# Swapping side chains on a nanobody against a Streptomyces primase/polymerase

The target was a Streptomyces protein containing a bifunctional DNA primase/polymerase N-terminal domain, and the sequence used may cover just one domain.

Target: MSTADVRQLTAWLAGPMPEAGQVLREWGRDPEATPVIALGARFEAVRIADAVVHAAVSSTAHATLAWFLAEYLQGAVIRDSGAYYALAPTRTARDWQAPASRCLGRGTGLAVPHPSRRQGPGAHWVVAPERVGDVCDPVRVADLARVGQERLLARPAPRRWPVSHAPAVLDGGAAT

Starting nanobody: EVQLVESGGGLVQAGGSLRLSCVASGISIKYLKMAWYRQPPGNERDWVATIGARGTEYADSVKGRFTVSRDNAKNTLYLQMNSLEPEDTATYYCWDTFFKIWGQGTLVTVSS

Computed backbone of the complex, before any changes:
């Protein structure tokens, strides 16, 4: 990612001036800083507890989560303090109805790591933005939360599938 | 509740047609990569067709006879089966690649 690309991403994440100036200086001085950014101007965020996300993905492995969330949500995702924060378009909070999740909009803030911070401890990107406006589709985020909640609450019996009938070979036609 | 429910199976004469439906609840099929599989009596489950954002794919044995499609407003996946042959006799299942959810299946019997 070029220096110009990083500047565009950090400017987008930092929000509008003049408040963005302090955020950009904090990251410039310490790339480990996680300034709190006011939500609602450039993006909002959907908070989902980590147990819900892990149940939906059926994994706690970082590499699996990063791949799944990138492929399914199609937007940037932060992990911090026992939760995932999927970036969302502005005005998502207005109509947010999904269970086991909360959309943070105008009047709230979010600790946002520098785009280069891809691992903990502390706030980091599980799916880092690659371009300005890399927000998740709210319907996809809502469905992820719903699947996760159902799996945590009901613990459904594994769908019965004899081992001889469900090998990876039979799933090969759906591979991308 | 998140689930996939197939319907539309039944008994049909060779050369005939059926349309199978798979209704999803609790998730939006628009954003999924979904597939149809079938399990002939006493045999392994075979891949039939896939539909995703990039288009559709078909097993060689059904190309030109079967068409997969979806209606996002009804949250329903379809399999149109034409020119049916006795070898198409099977229980048909819909499948979601991301969350790995199977439907319960719908039986298709093609008599000669």
């Amino acid at each position: 990612m070029s220096t110009a690309d990083v500047r565009q991403l950090t400017a987008w994440l930092a929000g509008p001036m003049p408040e963005a100036g302090q955020v950009l200086r904090e990251w410039g001085r310490d790339p480990e800083a996680t300034p709190v950014i006011a939500l609602g101007a450039r993006f909002e965020a959907v908070r989902i507890a980590d147990a819900v996300v892990h149940a939906a993905v059926s994994s706690t492995a970082h590499a699996t989560l990063a791949w799944f969330l990138a492929e399914y949500l199609q937007g940037a995702v932060i992990r911090d303090s026992g939760a995932y924060y999927a970036l969302a378009p502005t005005r998502t909070a207005r109509d947010w109805q999904a269970p086991a999740s909360r959309c943070l909009g105008r009047g709230t803030g979010l600790a946002v790591p520098h785009p280069s911070r891809r691992q903990g401890p502390g706030a980091h990107w599980v799916v880092a933005p690659e371009r300005v406006g890399d927000v998740c589709d709210p319907v996809r985020v809502a469905d992820l939360a719903r699947v996760g909640q159902e799996r945590l609450l009901a613990r459904p019996a594994p769908r019965r599938w004899p081992v001889s009938h469900a090998p990876a070979v039979l799933d090969g036609g759906a591979a991308t | 509740e998140v689930q996939l429910v197939e319907s539309g199976g039944g008994l049909v004469q060779a050369g005939g047609s059926l349309r199978l439906s798979c209704v999803a609840s609790g998730i939006s099929i628009k954003y999924l990569k979904m597939a149809w599989y079938r399990q002939p009596p006493g045999n392994e489950r075979d891949w039939v067709a896939t539909i995703g954002a990039r288009g559709t794919e078909y097993a060689d044995s059904v190309k030109g006879r079967f068409t997969v499609s979806r209606d996002n407003a009804k949250n329903t996946l379809y399999l149109q089966m034409n020119s049916l042959e006795p070898e198409d006799t099977a229980t048909y299942y819909c499948w979601d690649t991301f969350f790995k959810i199977w439907g319960q299946g719908t039986l298709v019997t093609v008599s000669s």

The site lay mainly on helices, where the target's Phe68, Tyr72, Leu144 and Val147 formed a hydrophobic patch near charged residues such as Asp143 and Arg146. Numbering runs sequentially along each chain, following no antibody scheme.

All structures were computed, and whether a swap helped, hurt or preserved binding was likewise calculated rather than measured. Every swap was in the nanobody, and each variant was compared with the parent, the best design up to that point.

## 1. Tyr31Thr, Phe98Val and Phe99Met

These swaps came out far behind in the prediction, with no reliable pose. In the parent, CDR1's Tyr31 hydrogen-bonded to the target's Asp137, while CDR3's Phe98 and Phe99 covered the hydrophobic patch. Removing the rings probably cost much of the packing, though the blame could not be divided.

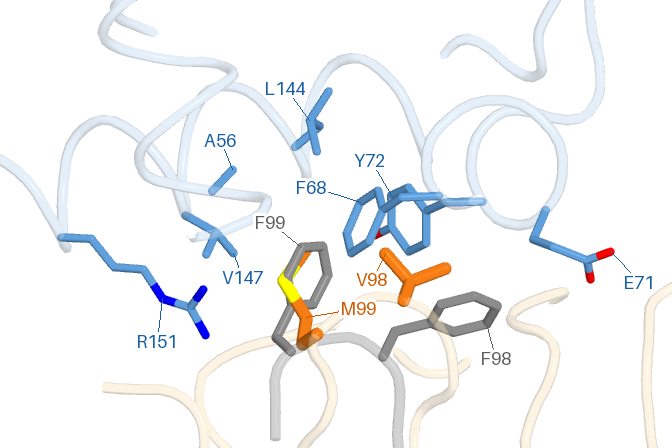
Phe98Val and Phe99Met are shown near the target's Phe68, Tyr72 and Val147, with old side chains gray, new ones orange and target residues blue. Only one of the repeated predictions is pictured each time, with dashes for its possible hydrogen bonds; the discussion ignores those that don't recur across predictions.

## 2. Leu32Phe

By the model, Leu32Phe was far less likely to bind. This CDR1 leucine had only grazed the target's Tyr72, which hardly explained why the variant found no convincing pose. The larger ring may have crowded its own loop.

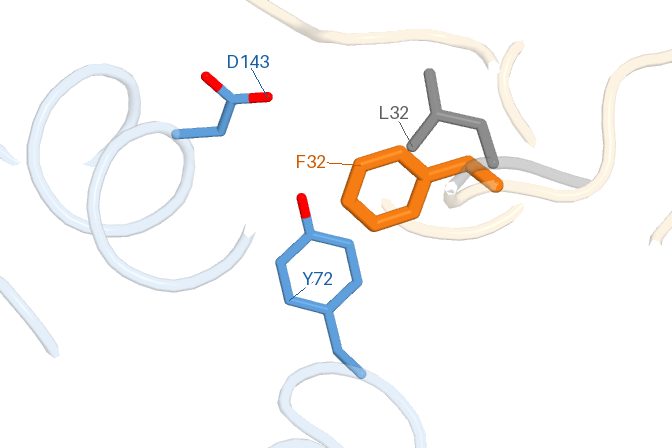
Leu32Phe is laid onto the parent's pose, near the target's Tyr72 and Asp143.

## 3. Gly26Leu

Gly26Leu left the prediction about level. In a shifted pose, this CDR1 position kept its backbone hydrogen bond to the target's Arg146 and now packed against that arginine too. The extra contact brought no clear benefit, so glycine stayed.

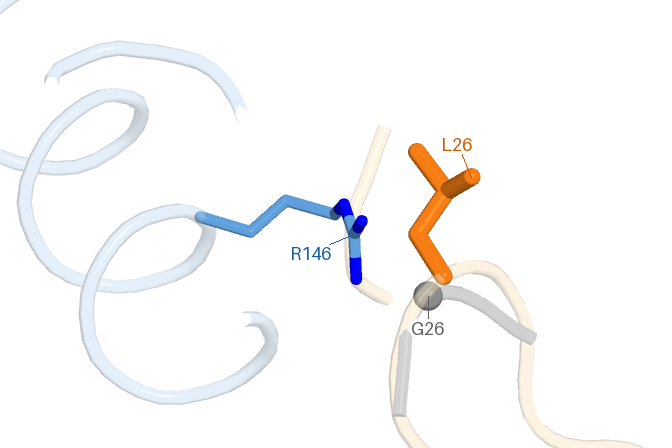
Gly26Leu is shown beside the target's Arg146.

## 4. Ile27Gln

The prediction put Ile27Gln far behind. The isoleucine had rested against the target's Asp143, whereas the glutamine variant could not be placed with confidence. A hydrophobic side chain here may help hold CDR1 in shape.

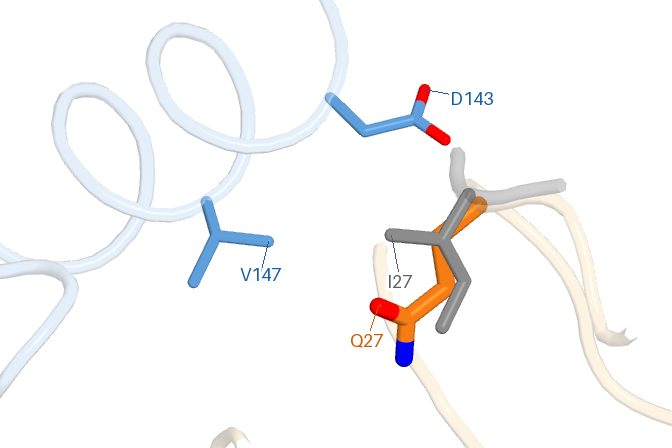
Ile27Gln is shown near the target's Asp143 and Val147.

## 5. Phe99Met

On its own, Phe99Met made binding far less likely in the model, and no dependable pose emerged. Phe99 had nestled among the target's Ala56, Phe68, Tyr72, Leu144 and Val147, its backbone hydrogen-bonded to Arg151. Methionine is also hydrophobic, so the pocket seemed to need the ring's flat, rigid shape.

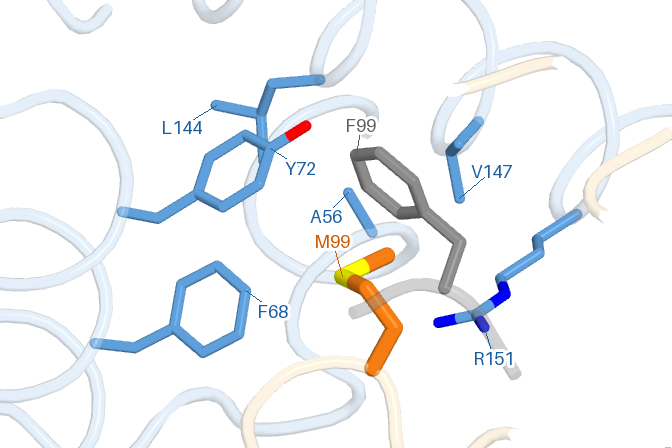
Phe99Met is shown among the target's Ala56, Phe68, Tyr72, Leu144, Val147 and Arg151.

## 6. Tyr31Phe, Trp95Tyr and Phe99Tyr

This all-aromatic set fell far behind in the prediction and lacked a trustworthy pose. Tyr31Phe removed the hydroxyl that had reached the target's Asp137, and Trp95Tyr altered a CDR3 residue without steady target contact. Phe99Tyr added a hydroxyl at the hydrophobic pocket, a plausible but unisolated cause.

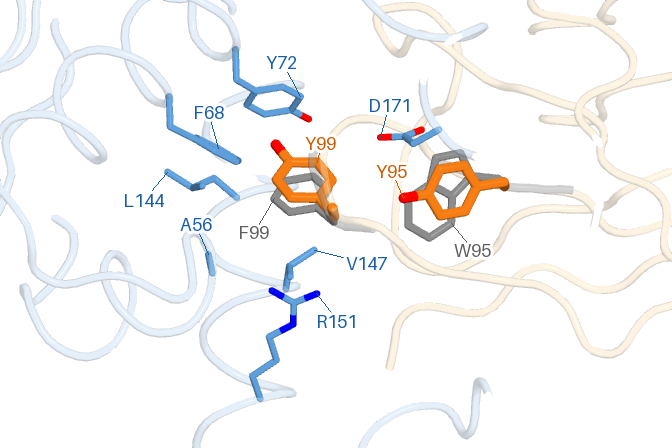
Phe99Tyr and Trp95Tyr are laid onto the parent's pose, with the target's Phe68, Tyr72, Leu144 and Asp171.

## 7. Gly26Asp

Gly26Asp came out ahead in the prediction and became the parent. The pose shifted, but the backbone bond to the target's Arg146 survived. A negative charge near that arginine might have helped, yet no salt bridge appeared and the like-charged Glu150 lay close, so the contacts left the gain unexplained.

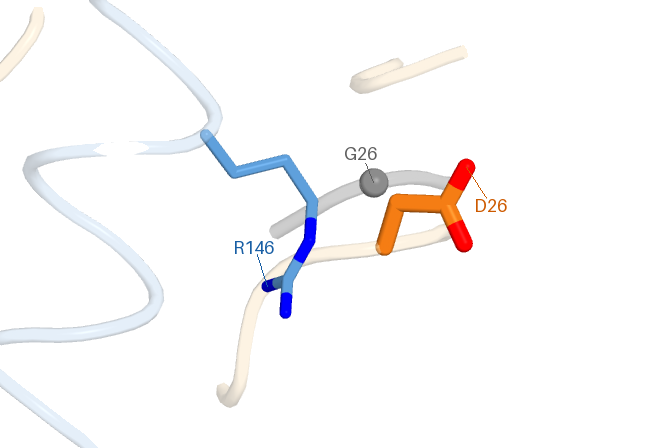
Gly26Asp is shown beside the target's Arg146.

## 8. Ser28Thr and Tyr31Phe

Together, these CDR1 swaps were more likely to bind, by the model, and both were carried forward. In the parent, Ser28 held the target's Asp143 through a backbone hydrogen bond; in the new pose, Thr28 added a side-chain bond. Phe31 gave up tyrosine's bond to Asp137 but still lay against Val139 and Arg140. Either swap could have supplied the gain.

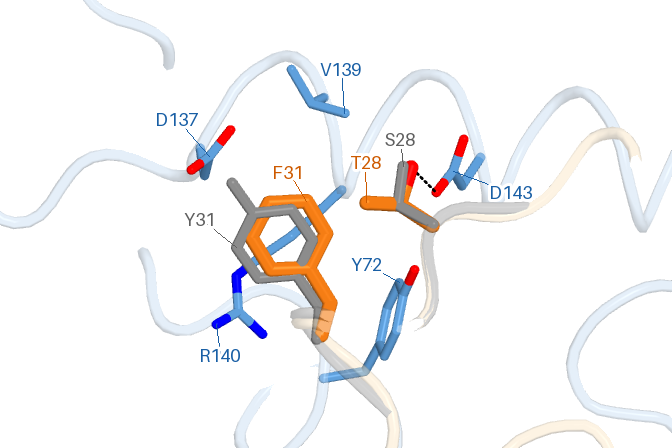
Ser28Thr and Tyr31Phe are shown near the target's Asp137, Val139, Arg140 and Asp143, with the old binder laid onto the new pose.

## 9. Phe31Asp, Glu57Lys and Phe98Leu

The model judged this combination less likely to bind. Asp31 left the target's Val139 and Arg140 and merely brushed Gln74. Leu98 kept phenylalanine's partners, Phe68, Glu71 and Tyr72, and added Trp67, while CDR2 position 57 had no steady contact either way.

As the pose moved, the binder's Asp26 formed a salt bridge with Arg146, but Phe99 slipped off Ala56. The lost packing may have outweighed the new contacts.

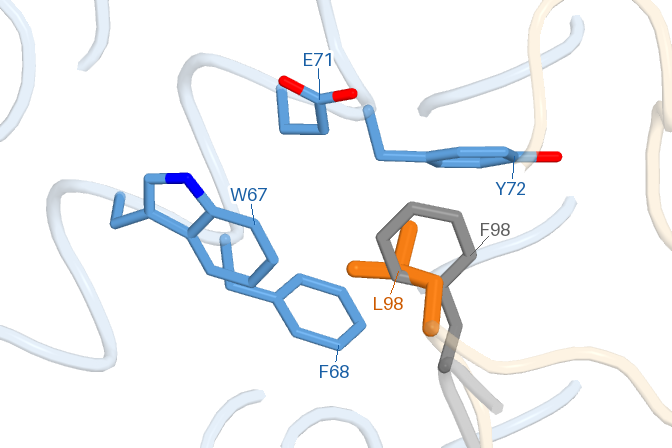
Phe98Leu is shown against the target's Trp67, Phe68, Glu71 and Tyr72.

## 10. Phe99Ala

Phe99Ala trailed far behind in the prediction, without a credible pose. A methyl group presumably left empty the space the ring had filled between the target's Phe68, Tyr72 and Leu144. The backbone could in principle still bond to Arg151, which pointed to the side chain as the anchor.

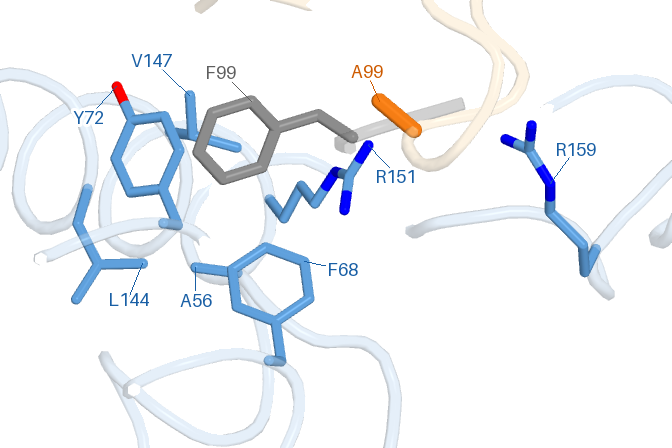
Phe99Ala is laid onto the parent's pose, among the target's Phe68, Tyr72, Leu144 and Val147.

## 11. Asp26Ala, Phe31Leu and Arg54Met

These swaps came out behind in the prediction. Asp26 had packed against the target's Arg146, but in the shifted pose alanine only skimmed it and Asp143. Leu31 still met Val139 and Arg140, even adding a backbone bond to the latter, and CDR2 position 54 remained without steady contact. Losing the aspartate or the ring could have been responsible.

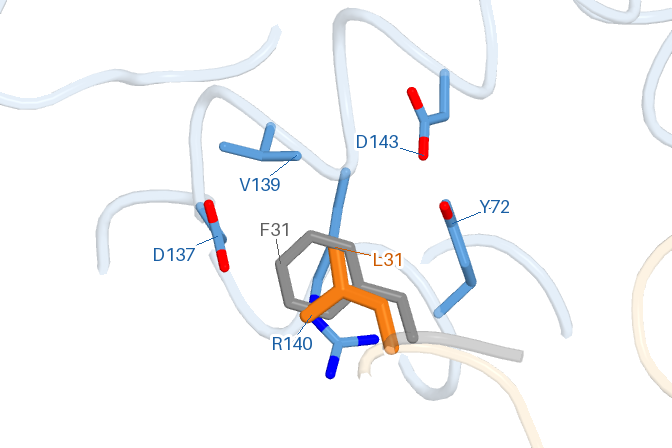
Phe31Leu is shown near the target's Val139, Arg140 and Asp143.

## 12. Phe31Tyr and Phe99Glu

Binding was far less likely for this pair, by the model, which settled on no reliable pose. Tyrosine at 31 had been compatible with earlier poses, so suspicion fell on Glu99. Burying a charge against the target's Phe68, Leu144 and Val147 would be costly.

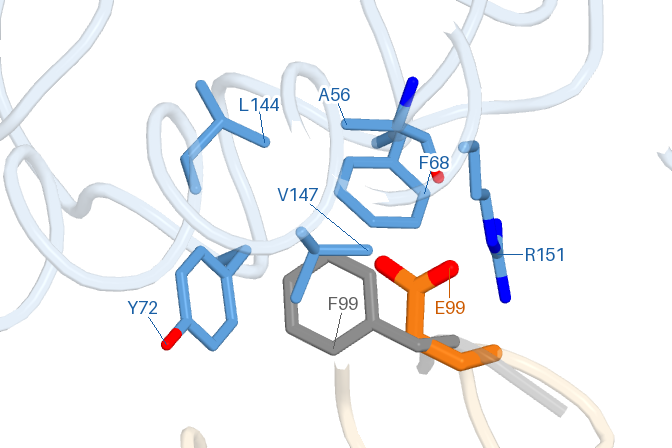
Phe99Glu is laid onto the parent's pose, among the target's Phe68, Tyr72, Leu144 and Val147.

## 13. Phe31Tyr and Lys33Phe

The prediction placed this variant behind the parent. Tyr31 regained the hydrogen bond to the target's Asp137 and kept the packing on Val139 and Arg140. CDR1's Lys33 had made no steady contact, and phenylalanine only grazed Asp171 and Gly173. The pose shifted, bringing the framework's Trp47 onto the target's Ala166 and Pro167, so more contacts did not mean a better prediction.

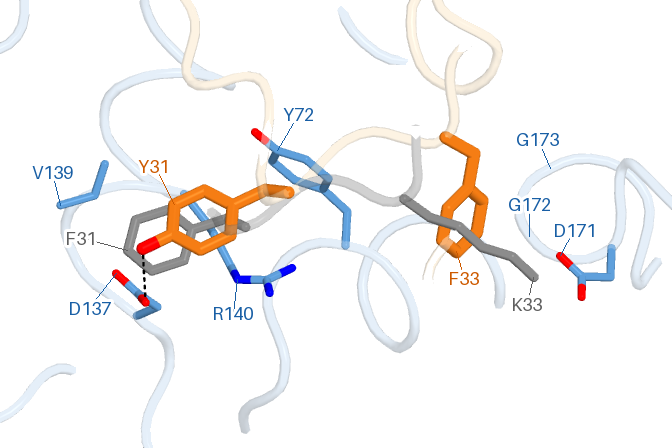
Phe31Tyr and Lys33Phe are shown near the target's Asp137, Val139, Arg140, Asp171 and Gly173.

## 14. Arg54Lys

With Arg54Lys, binding was about as likely as before, by the model, and the parent stayed. Although the pose moved, neither side chain touched the target consistently. The swap also preserved the positive charge.

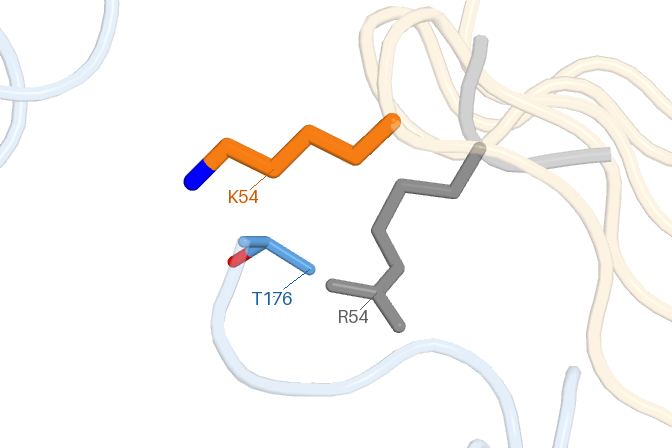
Arg54Lys is shown with the target's Thr176.

## 15. Lys33His

Lys33His finished behind in the prediction. Histidine lightly touched the target's Leu170 and Asp171, and the altered pose brought the binder's Phe31 onto Tyr72. Lysine had lacked a steady partner, but both replacements tried here gave up its charge, which may have suited the acidic surface nearby.

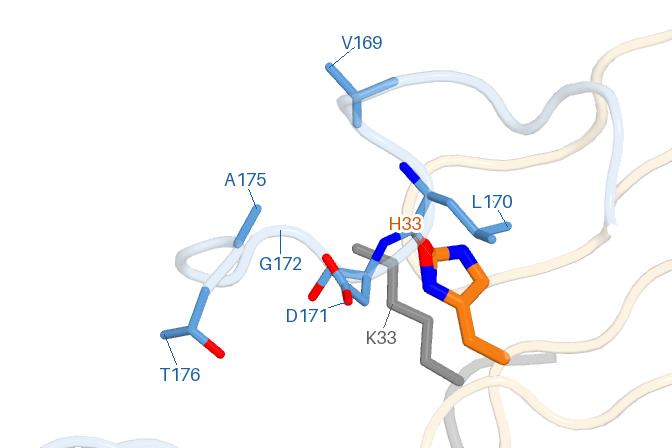
Lys33His is shown near the target's Leu170 and Asp171.

## 16. Ile29Val, Gly52Thr and Thr97Lys

This trio came out ahead in the prediction, and all its swaps were kept. Positions 29 in CDR1 and 52 in CDR2 had no steady target contact before or after. Neither had Thr97 in CDR3, but Lys97 formed a salt bridge with Asp171 in a target loop.

In the shifted pose, the binder's Lys33 paired with Glu71 and Phe31 reached Tyr72, while Ile27 left Asp143. Charge pairing was a likely contributor, though no swap was tested alone.

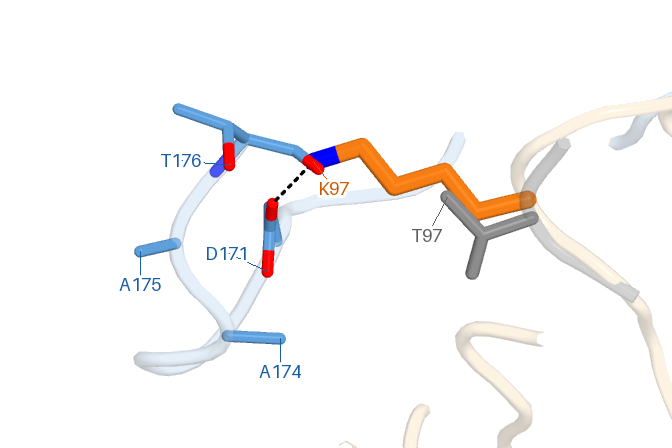
Thr97Lys is shown near the target's Asp171, Ala174 and Thr176.

## What the target wanted

That variant was the best overall, far ahead of the start in the prediction and with a confidently modelled interface. It carried Gly26Asp, Ser28Thr, Ile29Val, Tyr31Phe, Gly52Thr and Thr97Lys.

Final nanobody: EVQLVESGGGLVQAGGSLRLSCVASDITVKFLKMAWYRQPPGNERDWVATITARGTEYADSVKGRFTVSRDNAKNTLYLQMNSLEPEDTATYYCWDKFFKIWGQGTLVTVSS

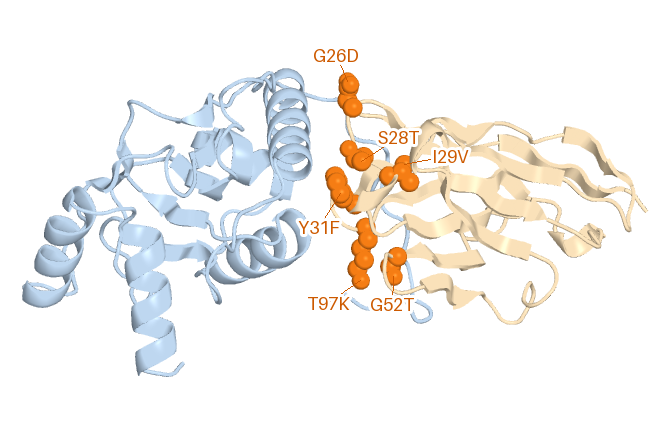
The final complex is shown with the target pale blue, the binder pale orange and side chains that differ from the start as orange spheres.

Above all, the predictions favored phenylalanine at binder position 99, filling the target's hydrophobic pocket with Phe98 alongside. In CDR1 they favored aspartate at 26 by the target's Arg146 and, as a pair, threonine at 28 bonding to Asp143 and phenylalanine at 31 against Val139 and Arg140. Lysines at 33 and 97 complemented the target's Glu71 and Asp171, though the support for Lys97 came only from a combined variant.

The predictions argued against replacing Phe99, since every variant that did so lost a reliable pose. They also disfavored glutamine at 27, phenylalanine at 32 and giving up the charge at 33, even when that brought new contacts.